The target is a cytotoxic translational repressor of a toxin-antitoxin stability system from Hyphomicrobiales, possibly just one domain of it: MKQVIYLAAAIKSLRKHQSDAARIVAKITIYAETPEAMANNIKKLVGSDEMRLRVGDYRIIFTETENEIIVSRIGPRGSIYE

The starting binder is an antibody Fv, with a heavy-chain and a light-chain variable domain: VH: EVQLVESGGGLIQPGGSLRLSCAASGFRFEFYDMSWVRQAPGKGLEWVSVIYTDGDTNYADSVKGRFTISRDNSKNTLYLQMSSLRAEDTAVYYCARLDLGFFRYWGQGTMVTVSS VL: DIQMTQSPFTLSASVGDRVTITCRASQSIGSSLNWYQQKPGKAPKLLIYAASYLASGVPSRFSGSESGTDFTLTISSLQPEDFATYYCQQGYSNRYTFGQGTKVEIK

Here is the predicted structure of the unmutated complex.
Amino acid sequence: MKQVIYLAAAIKSLRKHQSDAARIVAKITIYAETPEAMANNIKKLVGSDEMRLRVGDYRIIFTETENEIIVSRIGPRGSIYE
Amino acid sequence: EVQLVESGGGLIQPGGSLRLSCAASGFRFEFYDMSWVRQAPGKGLEWVSVIYTDGDTNYADSVKGRFTISRDNSKNTLYLQMSSLRAEDTAVYYCARLDLGFFRYWGQGTMVTVSS
Amino acid sequence: DIQMTQSPFTLSASVGDRVTITCRASQSIGSSLNWYQQKPGKAPKLLIYAASYLASGVPSRFSGSESGTDFTLTISSLQPEDFATYYCQQGYSNRYTFGQGTKVEIK
Repeated sequence: MKQVIYLAAAIKSLRKHQSDAARIVAKITIYAETPEAMANNIKKLVGSDEMRLRVGDYRIIFTETENEIIVSRIGPRGSIYE
Repeated sequence: EVQLVESGGGLIQPGGSLRLSCAASGFRFEFYDMSWVRQAPGKGLEWVSVIYTDGDTNYADSVKGRFTISRDNSKNTLYLQMSSLRAEDTAVYYCARLDLGFFRYWGQGTMVTVSS
Repeated sequence: DIQMTQSPFTLSASVGDRVTITCRASQSIGSSLNWYQQKPGKAPKLLIYAASYLASGVPSRFSGSESGTDFTLTISSLQPEDFATYYCQQGYSNRYTFGQGTKVEIK
């Protein structure tokens, strides 16, 4: 099972969206434990090593190493690419 | 494998001070919030304190002003400085890693006994 | 602080029984409710996070549900290793309060 690291921008976004934070964190945790359970919600971003996980109206941008999932951004789908 | 190992517990008189340590390994310590949770003999779990990755802290009302949580990321170590100890502080003290709302990993605990 | 009220405080059951433990929050906490198992002399172990998601390695006989501020831990068919104390804990606020615990004992 890979360890999940949240970078500062992701933490800040979770604080901004407190009512949805537990659900977002849970889905990222499921990906770390059982990636196939989230297969339909995963997409590799074109031209980068970044992946996107979809959770409702939210998008989670992360990179993945052998042992870690590093979450760099979390936000609503309309604002995640700004 | 994640390991958390507490130390520094013991017998102390009321009004005394102790410093607890928690040595962490198996994860990149600086990226995780850390917490102390205690359990008095035969009683339930009580959250004591948290220190976040940005250095912010928070405390249960029962210990605020007497306990200080700190961390040294270069040593992968969490600390709890306890002062003005009371009999009701007698408990097993657990070090725990906080994964944004839940305590995923726990140490085995260190016993603090406050008695005359 | 957000108060977490568990019931019952003690529960006697036999192997094979369906066991239900409840936890009520004093205010809305969304799904930020976690369940832990603790055996005598051992550290607590995470069972369920975010109300309903099983932690890695937890048997499927454990499940969690929520309705408003009421949360439920269910063991569908109690096994000998499930005799333990169970705690709920809210992760919504920055003051991570626990319920008082529910001890599940052999009948």

The site has a strand side, including target Gln3 to Tyr6 and Glu68, and a helical side, running from Ile11 to Glu33. The heavy chain covers the strands and reaches onto the helices, where the light chain also rests. Residues are numbered sequentially along each chain.

All structures and outcomes here are computed predictions, not laboratory measurements. Each design is made from, and compared with, the best one so far, called the parent.

## Light-chain 92

Is predicted binding preserved with light-chain Y92W? Preserved and improved. Tyr92, in CDR-L3, lies against target Gln18 and makes a backbone hydrogen bond to it. Trp92 keeps both contacts and also reaches Ser19, so the larger ring probably helps by covering more surface. This design becomes the parent.

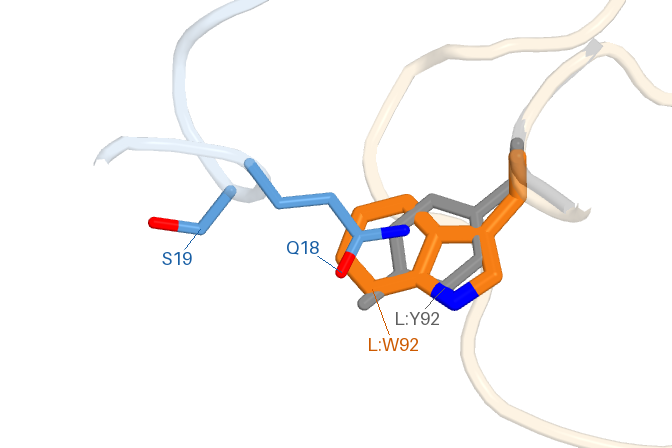
Light-chain Y92W beside target Gln18 and Ser19, with the old side chain gray, the new one orange and the target's residues blue. Throughout, dashed lines are the polar contacts of just the one model drawn; the description keeps to bonds found in a majority of the models.

## Light-chain 49 and 53

Does light-chain Y49A + Y53R reduce predicted affinity? Yes, sharply, and the pair is dropped. Framework Tyr49 rests on target Ala26 and Thr29, while Tyr53 in CDR-L2 covers Ala26, Lys27 and Ile30. The variant cannot be placed reliably on the target. Stripping two rings from a largely nonpolar patch is a plausible cause, though neither swap can be blamed alone.

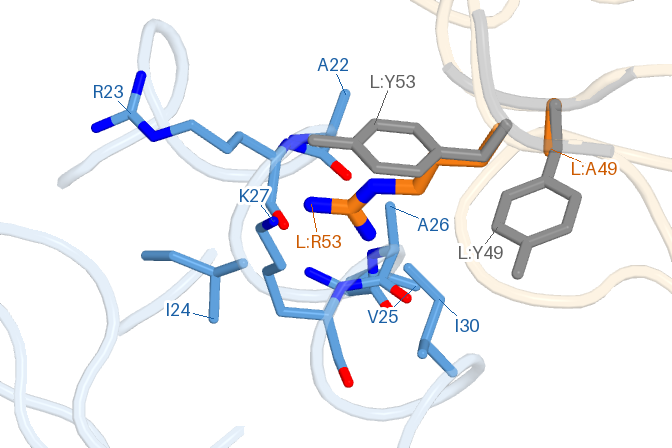
Light-chain Y49A + Y53R laid onto the parent's pose, near target Ala26, Lys27 and Ile30.

## Heavy-chain 52

Good or bad for predicted binding: heavy-chain Y52E? Good. Tyr52, in CDR-H2, has no consistent contact with the target. Glu52 forms a salt bridge with target Arg15, and this pairing of opposite charges may explain the gain. The swap is carried forward.

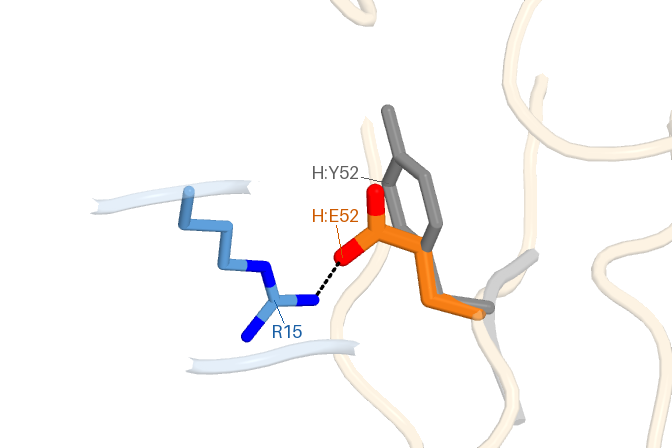
Heavy-chain Y52E with target Arg15.

## Heavy-chain 100

Is modelled binding worse or better with heavy-chain L100F? Neither; it is about the same. Leu100, in CDR-H3, sits against target Tyr6 and Val25. Phe100 keeps Val25 but trades Tyr6 for Leu14, apparently exchanging one hydrophobic fit for an equivalent one. Leucine stays.

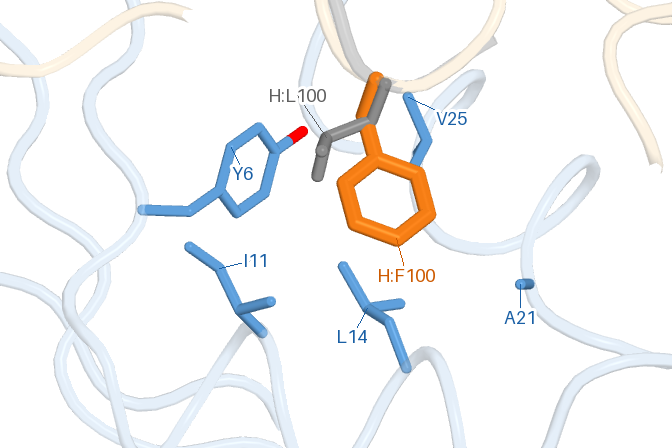
Heavy-chain L100F among target Tyr6, Leu14 and Val25.

## Light-chain 30 and 55

Does light-chain G30S + A55R leave predicted binding unchanged? No, it goes up. Gly30, in CDR-L1, has no lasting contact, whereas Ser30 meets target Ser19. Position 55, in CDR-L2, only grazes target Glu33 as either alanine or arginine. Glu33 does gain packing from heavy-chain Arg104 and a backbone hydrogen bond with light-chain Ser56. The credit cannot be divided between the swaps, and both enter the parent.

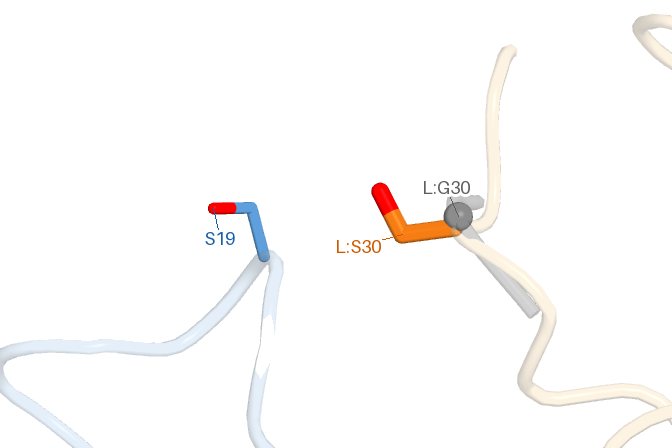
Light-chain G30S with target Ser19.

## Heavy-chain 28 and 101

Does heavy-chain R28T + G101L improve predicted binding? No, it is roughly neutral. Arg28, in CDR-H1, lies along target Ile5 and forms a salt bridge with Glu68; Thr28 offers only a hydrogen bond to Glu68.

In CDR-H3, Leu101 reaches target Ala22 and Val25, where glycine had no regular partner. Heavy-chain Phe102 picks up target Thr29, but heavy-chain Leu100 loses Val25. Gains and losses may cancel, and the parent stands.

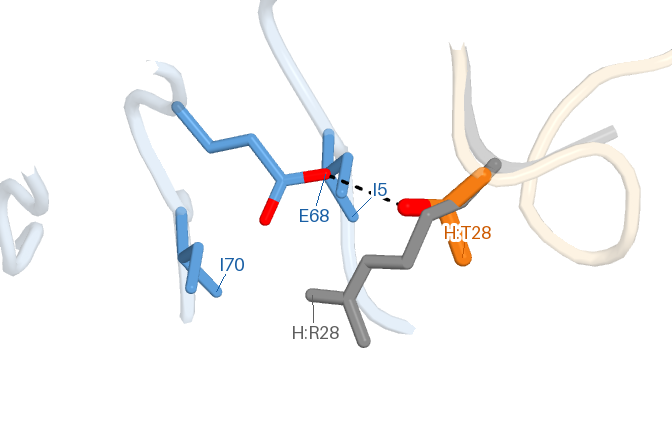
Heavy-chain R28T near target Ile5 and Glu68.

## Light-chain 49 and 55

Is predicted binding preserved with light-chain Y49I + R55Q? Yes, essentially. Ile49 still covers target Ala26 and Thr29, but lacks the hydrogen bond that Tyr49 makes to Glu33 in this parent. Gln55 only brushes Thr29 and Glu33, and heavy-chain Arg104 loses its packing against Glu33. Nonpolar bulk at 49 seems to matter more than the hydroxyl. Neither swap is kept.

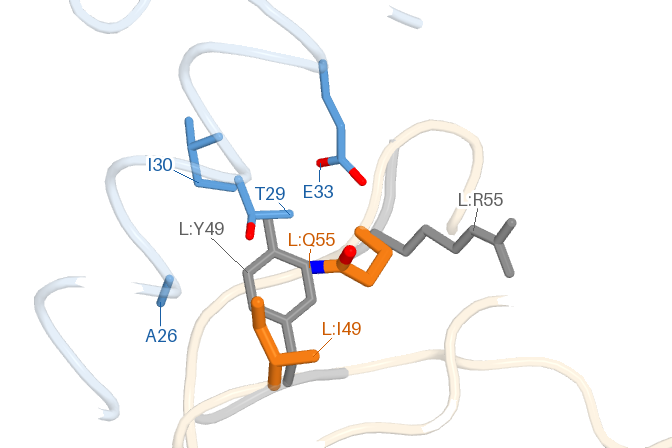
Light-chain Y49I + R55Q near target Ala26, Thr29 and Glu33.

## Light-chain 49

Does light-chain Y49R reduce computed affinity? Yes, by a wide margin. Arg49 still reaches target Thr29, but the tyrosine's contact with Ala26 and its hydrogen bond to Glu33 are gone. Since isoleucine was tolerated without that bond, the likelier problem is a flexible, charged side chain where Ala26 needs nonpolar cover. Tyrosine stays.

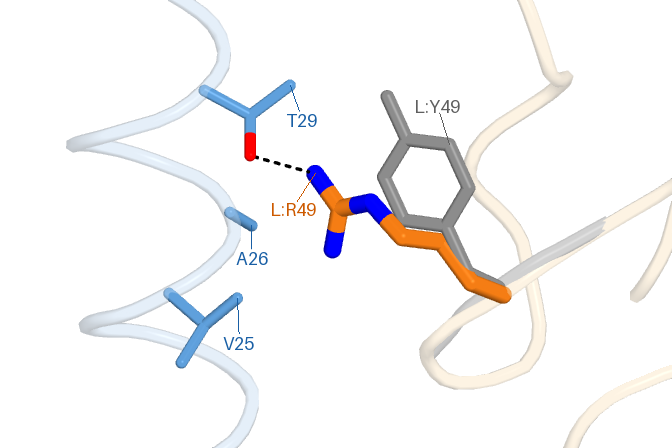
Light-chain Y49R near target Val25, Ala26 and Thr29, with the parent laid onto the new pose.

## Light-chain 32

Good or bad for predicted binding: light-chain S32I? Very bad. Ser32, in CDR-L1, just skims target Ala22. Ile32 makes fuller contact there, but light-chain Ser30 loses target Ser19, and heavy-chain Arg28 and Tyr32 lose their packing against Ile5 and Val4, respectively. The branched side chain may act as a wedge that shifts the whole binder. It is discarded.

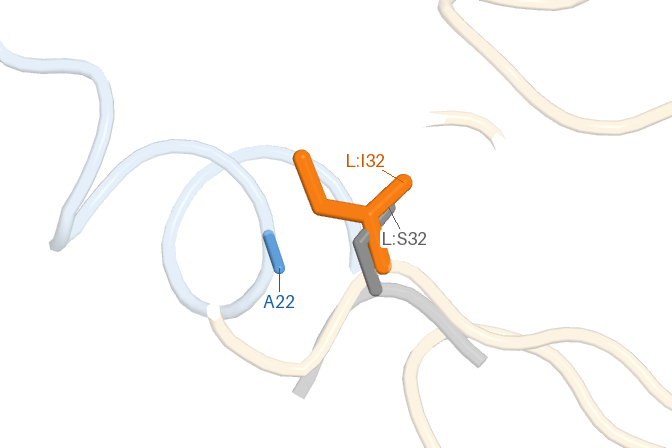
Light-chain S32I with target Ala22.

## Heavy-chain 100 again

Is predicted binding worse or better with heavy-chain L100F in the current parent? Neither. Phe100 again gives up target Tyr6 and keeps Val25, this time reaching both Ile11 and Leu14. Touching more of this hydrophobic patch brings no clear benefit, so leucine remains.

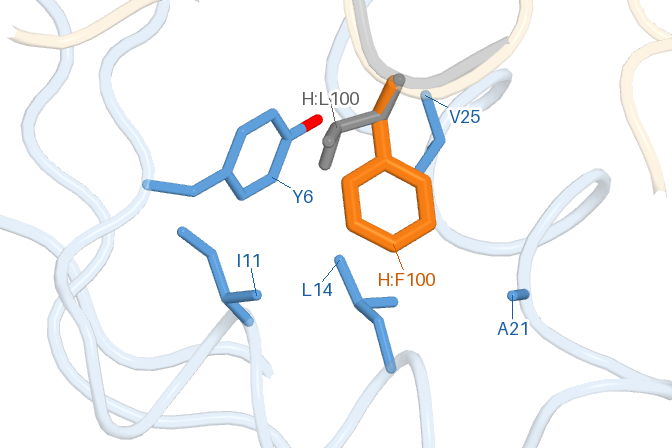
Heavy-chain L100F among target Tyr6, Ile11, Leu14 and Val25.

## Light-chain 30

Does light-chain S30T leave modelled binding unchanged? Yes, more or less. Serine and threonine both sit against target Ser19. The added methyl group appears to fit without contributing much, and the parent keeps serine.

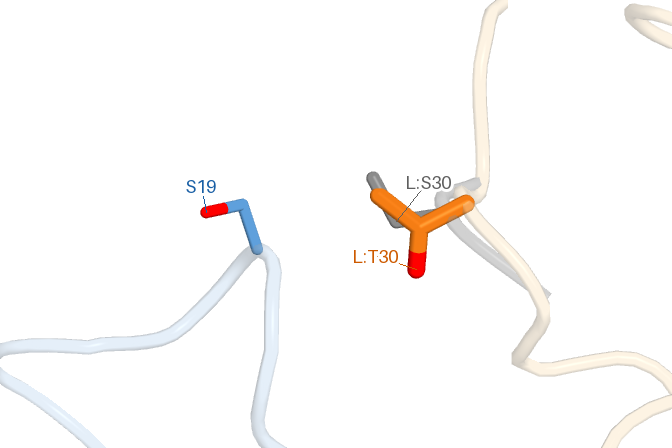
Light-chain S30T with target Ser19.

## Light-chain 55

Does light-chain R55K improve predicted binding? No, it is roughly neutral. Lysine, like arginine, makes only glancing contact with target Glu33, and neither forms a salt bridge. Together with the tolerated glutamine, this suggests that the charge at 55 matters little. Arginine stays.

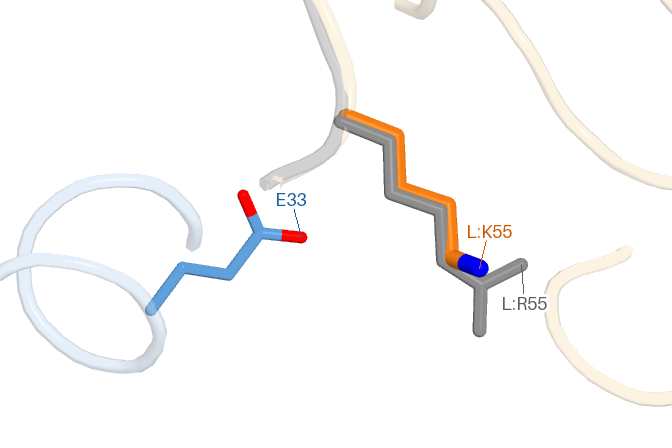
Light-chain R55K with target Glu33.

## Heavy-chain 31 and 52

Is predicted binding preserved with heavy-chain F31V + E52V? Yes, essentially. In CDR-H1, Val31 takes over the phenylalanine's contact with target Ile5, although neighboring Tyr32 loses its own. Val52 has no dependable contact, but Glu52 is only at the fringe of target Arg15 in this parent. With the earlier salt bridge already absent, there may be little to lose. The parent is unchanged.

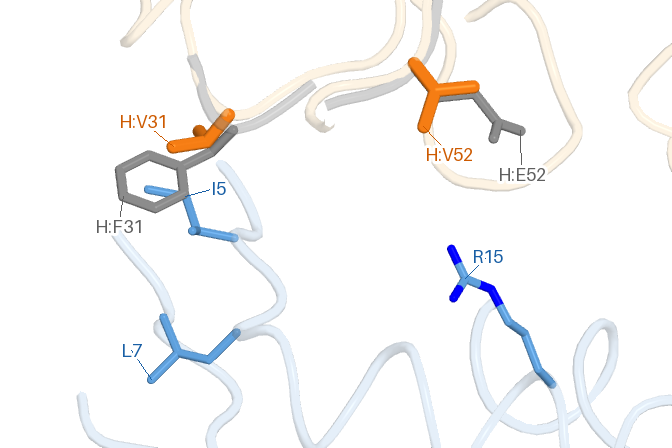
Heavy-chain F31V + E52V near target Ile5, Leu7 and Arg15.

## Heavy-chain 54 and 105

Does heavy-chain D54W + Y105L reduce predicted affinity? No, it stays about level. Asp54, in CDR-H2, has a salt bridge to target Arg15 in the starting design but now merely grazes it; Trp54 grazes Ala8 instead.

In CDR-H3, Leu105 cannot make the tyrosine's hydrogen bond to target Gln3. Heavy-chain Tyr32 and Arg104 also lose packing against Val4 and Glu33, respectively. The contacts do not explain why these losses cost so little. The pair is not kept.

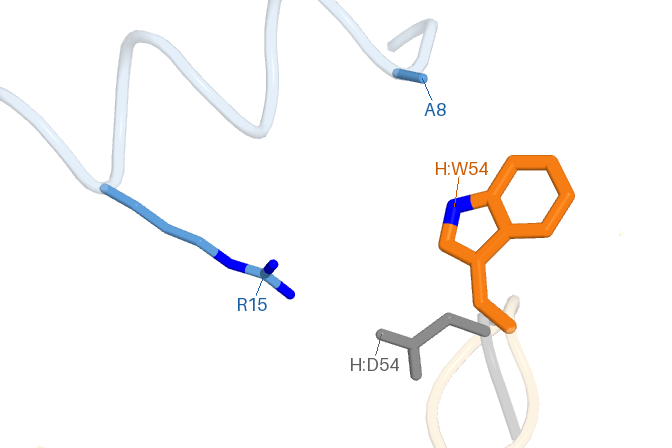
Heavy-chain D54W near target Ala8 and Arg15.

## Heavy-chain 32

Good or bad for computed binding: heavy-chain Y32W? Bad, and markedly so. Tyr32 nestles against target Val4 and Ile5 and hydrogen-bonds to the Val4 backbone. Trp32 touches Val4 and Tyr6, giving up both Ile5 and that bond, while heavy-chain Tyr105 loses its bond to Gln3. The strand edge seems to suit tyrosine's particular shape and hydroxyl, so tyrosine stays.

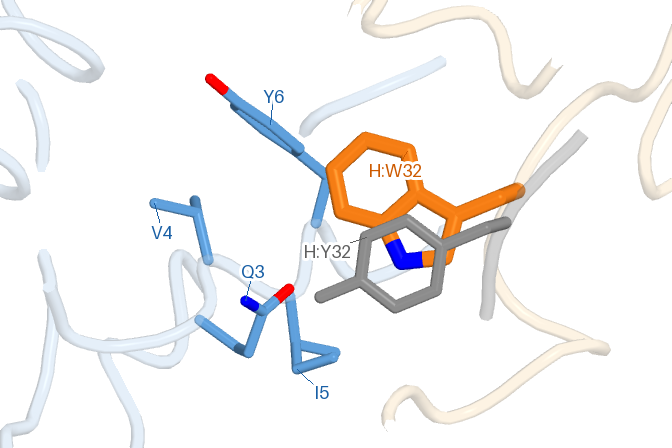
Heavy-chain Y32W along target Gln3, Val4, Ile5 and Tyr6.

## Heavy-chain 28 and light-chain 56

Is predicted binding worse or better with heavy-chain R28K + light-chain S56Y? Neither. Lys28 keeps the contact with target Ile5 and the salt bridge to Glu68, and also lies against Glu68. Tyr56, like serine, touches target Glu33 and makes a backbone hydrogen bond to it, which needs no particular side chain. The main interactions survive, and the parent stands.

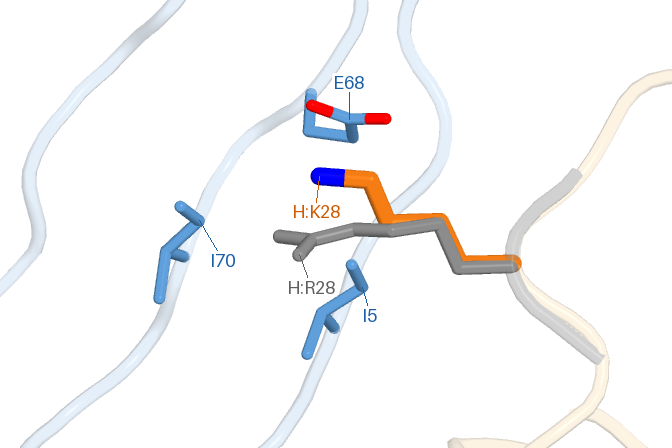
Heavy-chain R28K near target Ile5 and Glu68.

## Light-chain 49 again

Does light-chain Y49K leave predicted binding unchanged? No, it falls steeply. Tyr49 covers target Ala26 and Thr29 and bonds to Glu33, but the lysine variant has no trustworthy pose from which to read contacts. As with arginine, a positive charge seems a poor substitute for nonpolar cover, even with Glu33 nearby. The swap is dropped.

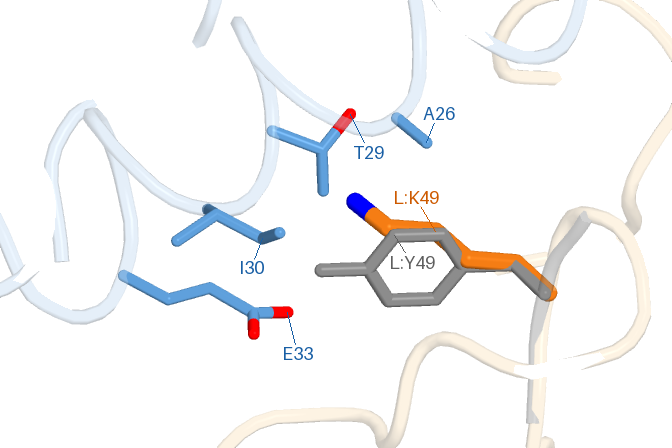
Light-chain Y49K laid onto the parent's pose, near target Ala26, Thr29 and Glu33.

## Heavy-chain 32 and 104

Does heavy-chain Y32N + R104Q improve predicted binding? No, it makes it worse. Asn32 hydrogen-bonds to target Gln3 but abandons Val4 and Ile5. In CDR-H3, Arg104 lies against target Met1 and Glu33, with a salt bridge to the latter; Gln104 only skims Met1 and Thr29.

Nearby, heavy-chain Arg97 and Tyr105 lose their bonds to Gln3, and Arg28 leaves Ile5. New contacts from heavy-chain Phe27 and Arg28 to Gln3, and from Phe102 to Thr29, apparently do not compensate. Either swap could be responsible, and neither is kept.

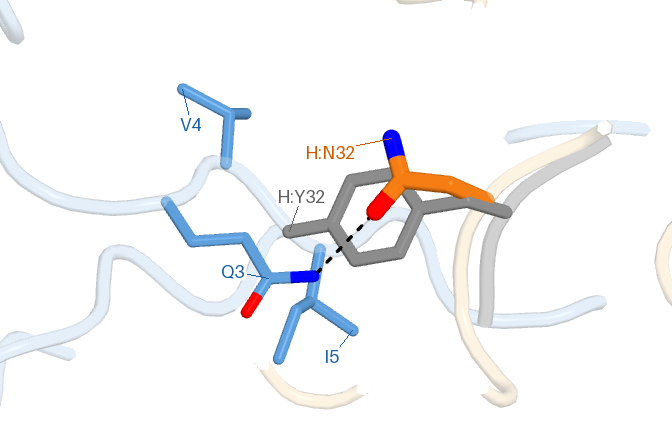
Heavy-chain Y32N near target Gln3, Val4 and Ile5.

## What the target wants

The best design carries heavy-chain Y52E and light-chain G30S + A55R + Y92W. It is predicted to bind far better than the start, and its interface is modelled with confidence.

Its sequence is: VH: EVQLVESGGGLIQPGGSLRLSCAASGFRFEFYDMSWVRQAPGKGLEWVSVIETDGDTNYADSVKGRFTISRDNSKNTLYLQMSSLRAEDTAVYYCARLDLGFFRYWGQGTMVTVSS VL: DIQMTQSPFTLSASVGDRVTITCRASQSISSSLNWYQQKPGKAPKLLIYAASYLRSGVPSRFSGSESGTDFTLTISSLQPEDFATYYCQQGWSNRYTFGQGTKVEIK

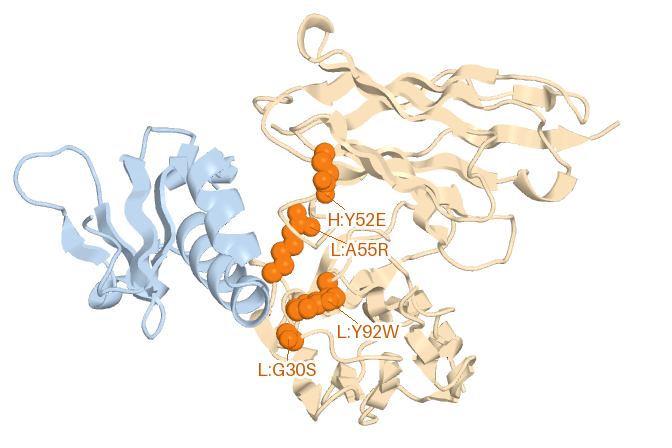
The final complex, with the target pale blue, the binder pale orange and the side chains that differ from the start as orange spheres.

On the strand side, the predictions favor tyrosine at heavy-chain 32, fitted against target Val4 and Ile5 and bonded to the backbone. Around it, heavy-chain 31 can be phenylalanine or valine, and 28 can meet Glu68 with a positive or hydroxyl-bearing side chain. Heavy-chain Arg97 and Tyr105 bond to Gln3, though Tyr105 appears replaceable.

On the helical side, they favor an uncharged, bulky residue at light-chain 49 over target Ala26 and Thr29, leucine or phenylalanine at heavy-chain 100 against Val25, and tryptophan at light-chain 92 over Gln18 and Ser19. Serine or threonine suits light-chain 30. Glutamate at heavy-chain 52 helps when introduced, though its salt bridge to Arg15 does not persist. Light-chain Tyr53 over Ile30 and heavy-chain Arg104 opposite Glu33 look worth keeping, but each is changed only as part of a pair. Light-chain 55 and 56 and heavy-chain 54 seem forgiving.

The predictions argue against a positive charge at light-chain 49, removing both light-chain Tyr49 and Tyr53, enlarging heavy-chain Tyr32 to tryptophan, and crowding target Ala22 with isoleucine at light-chain 32.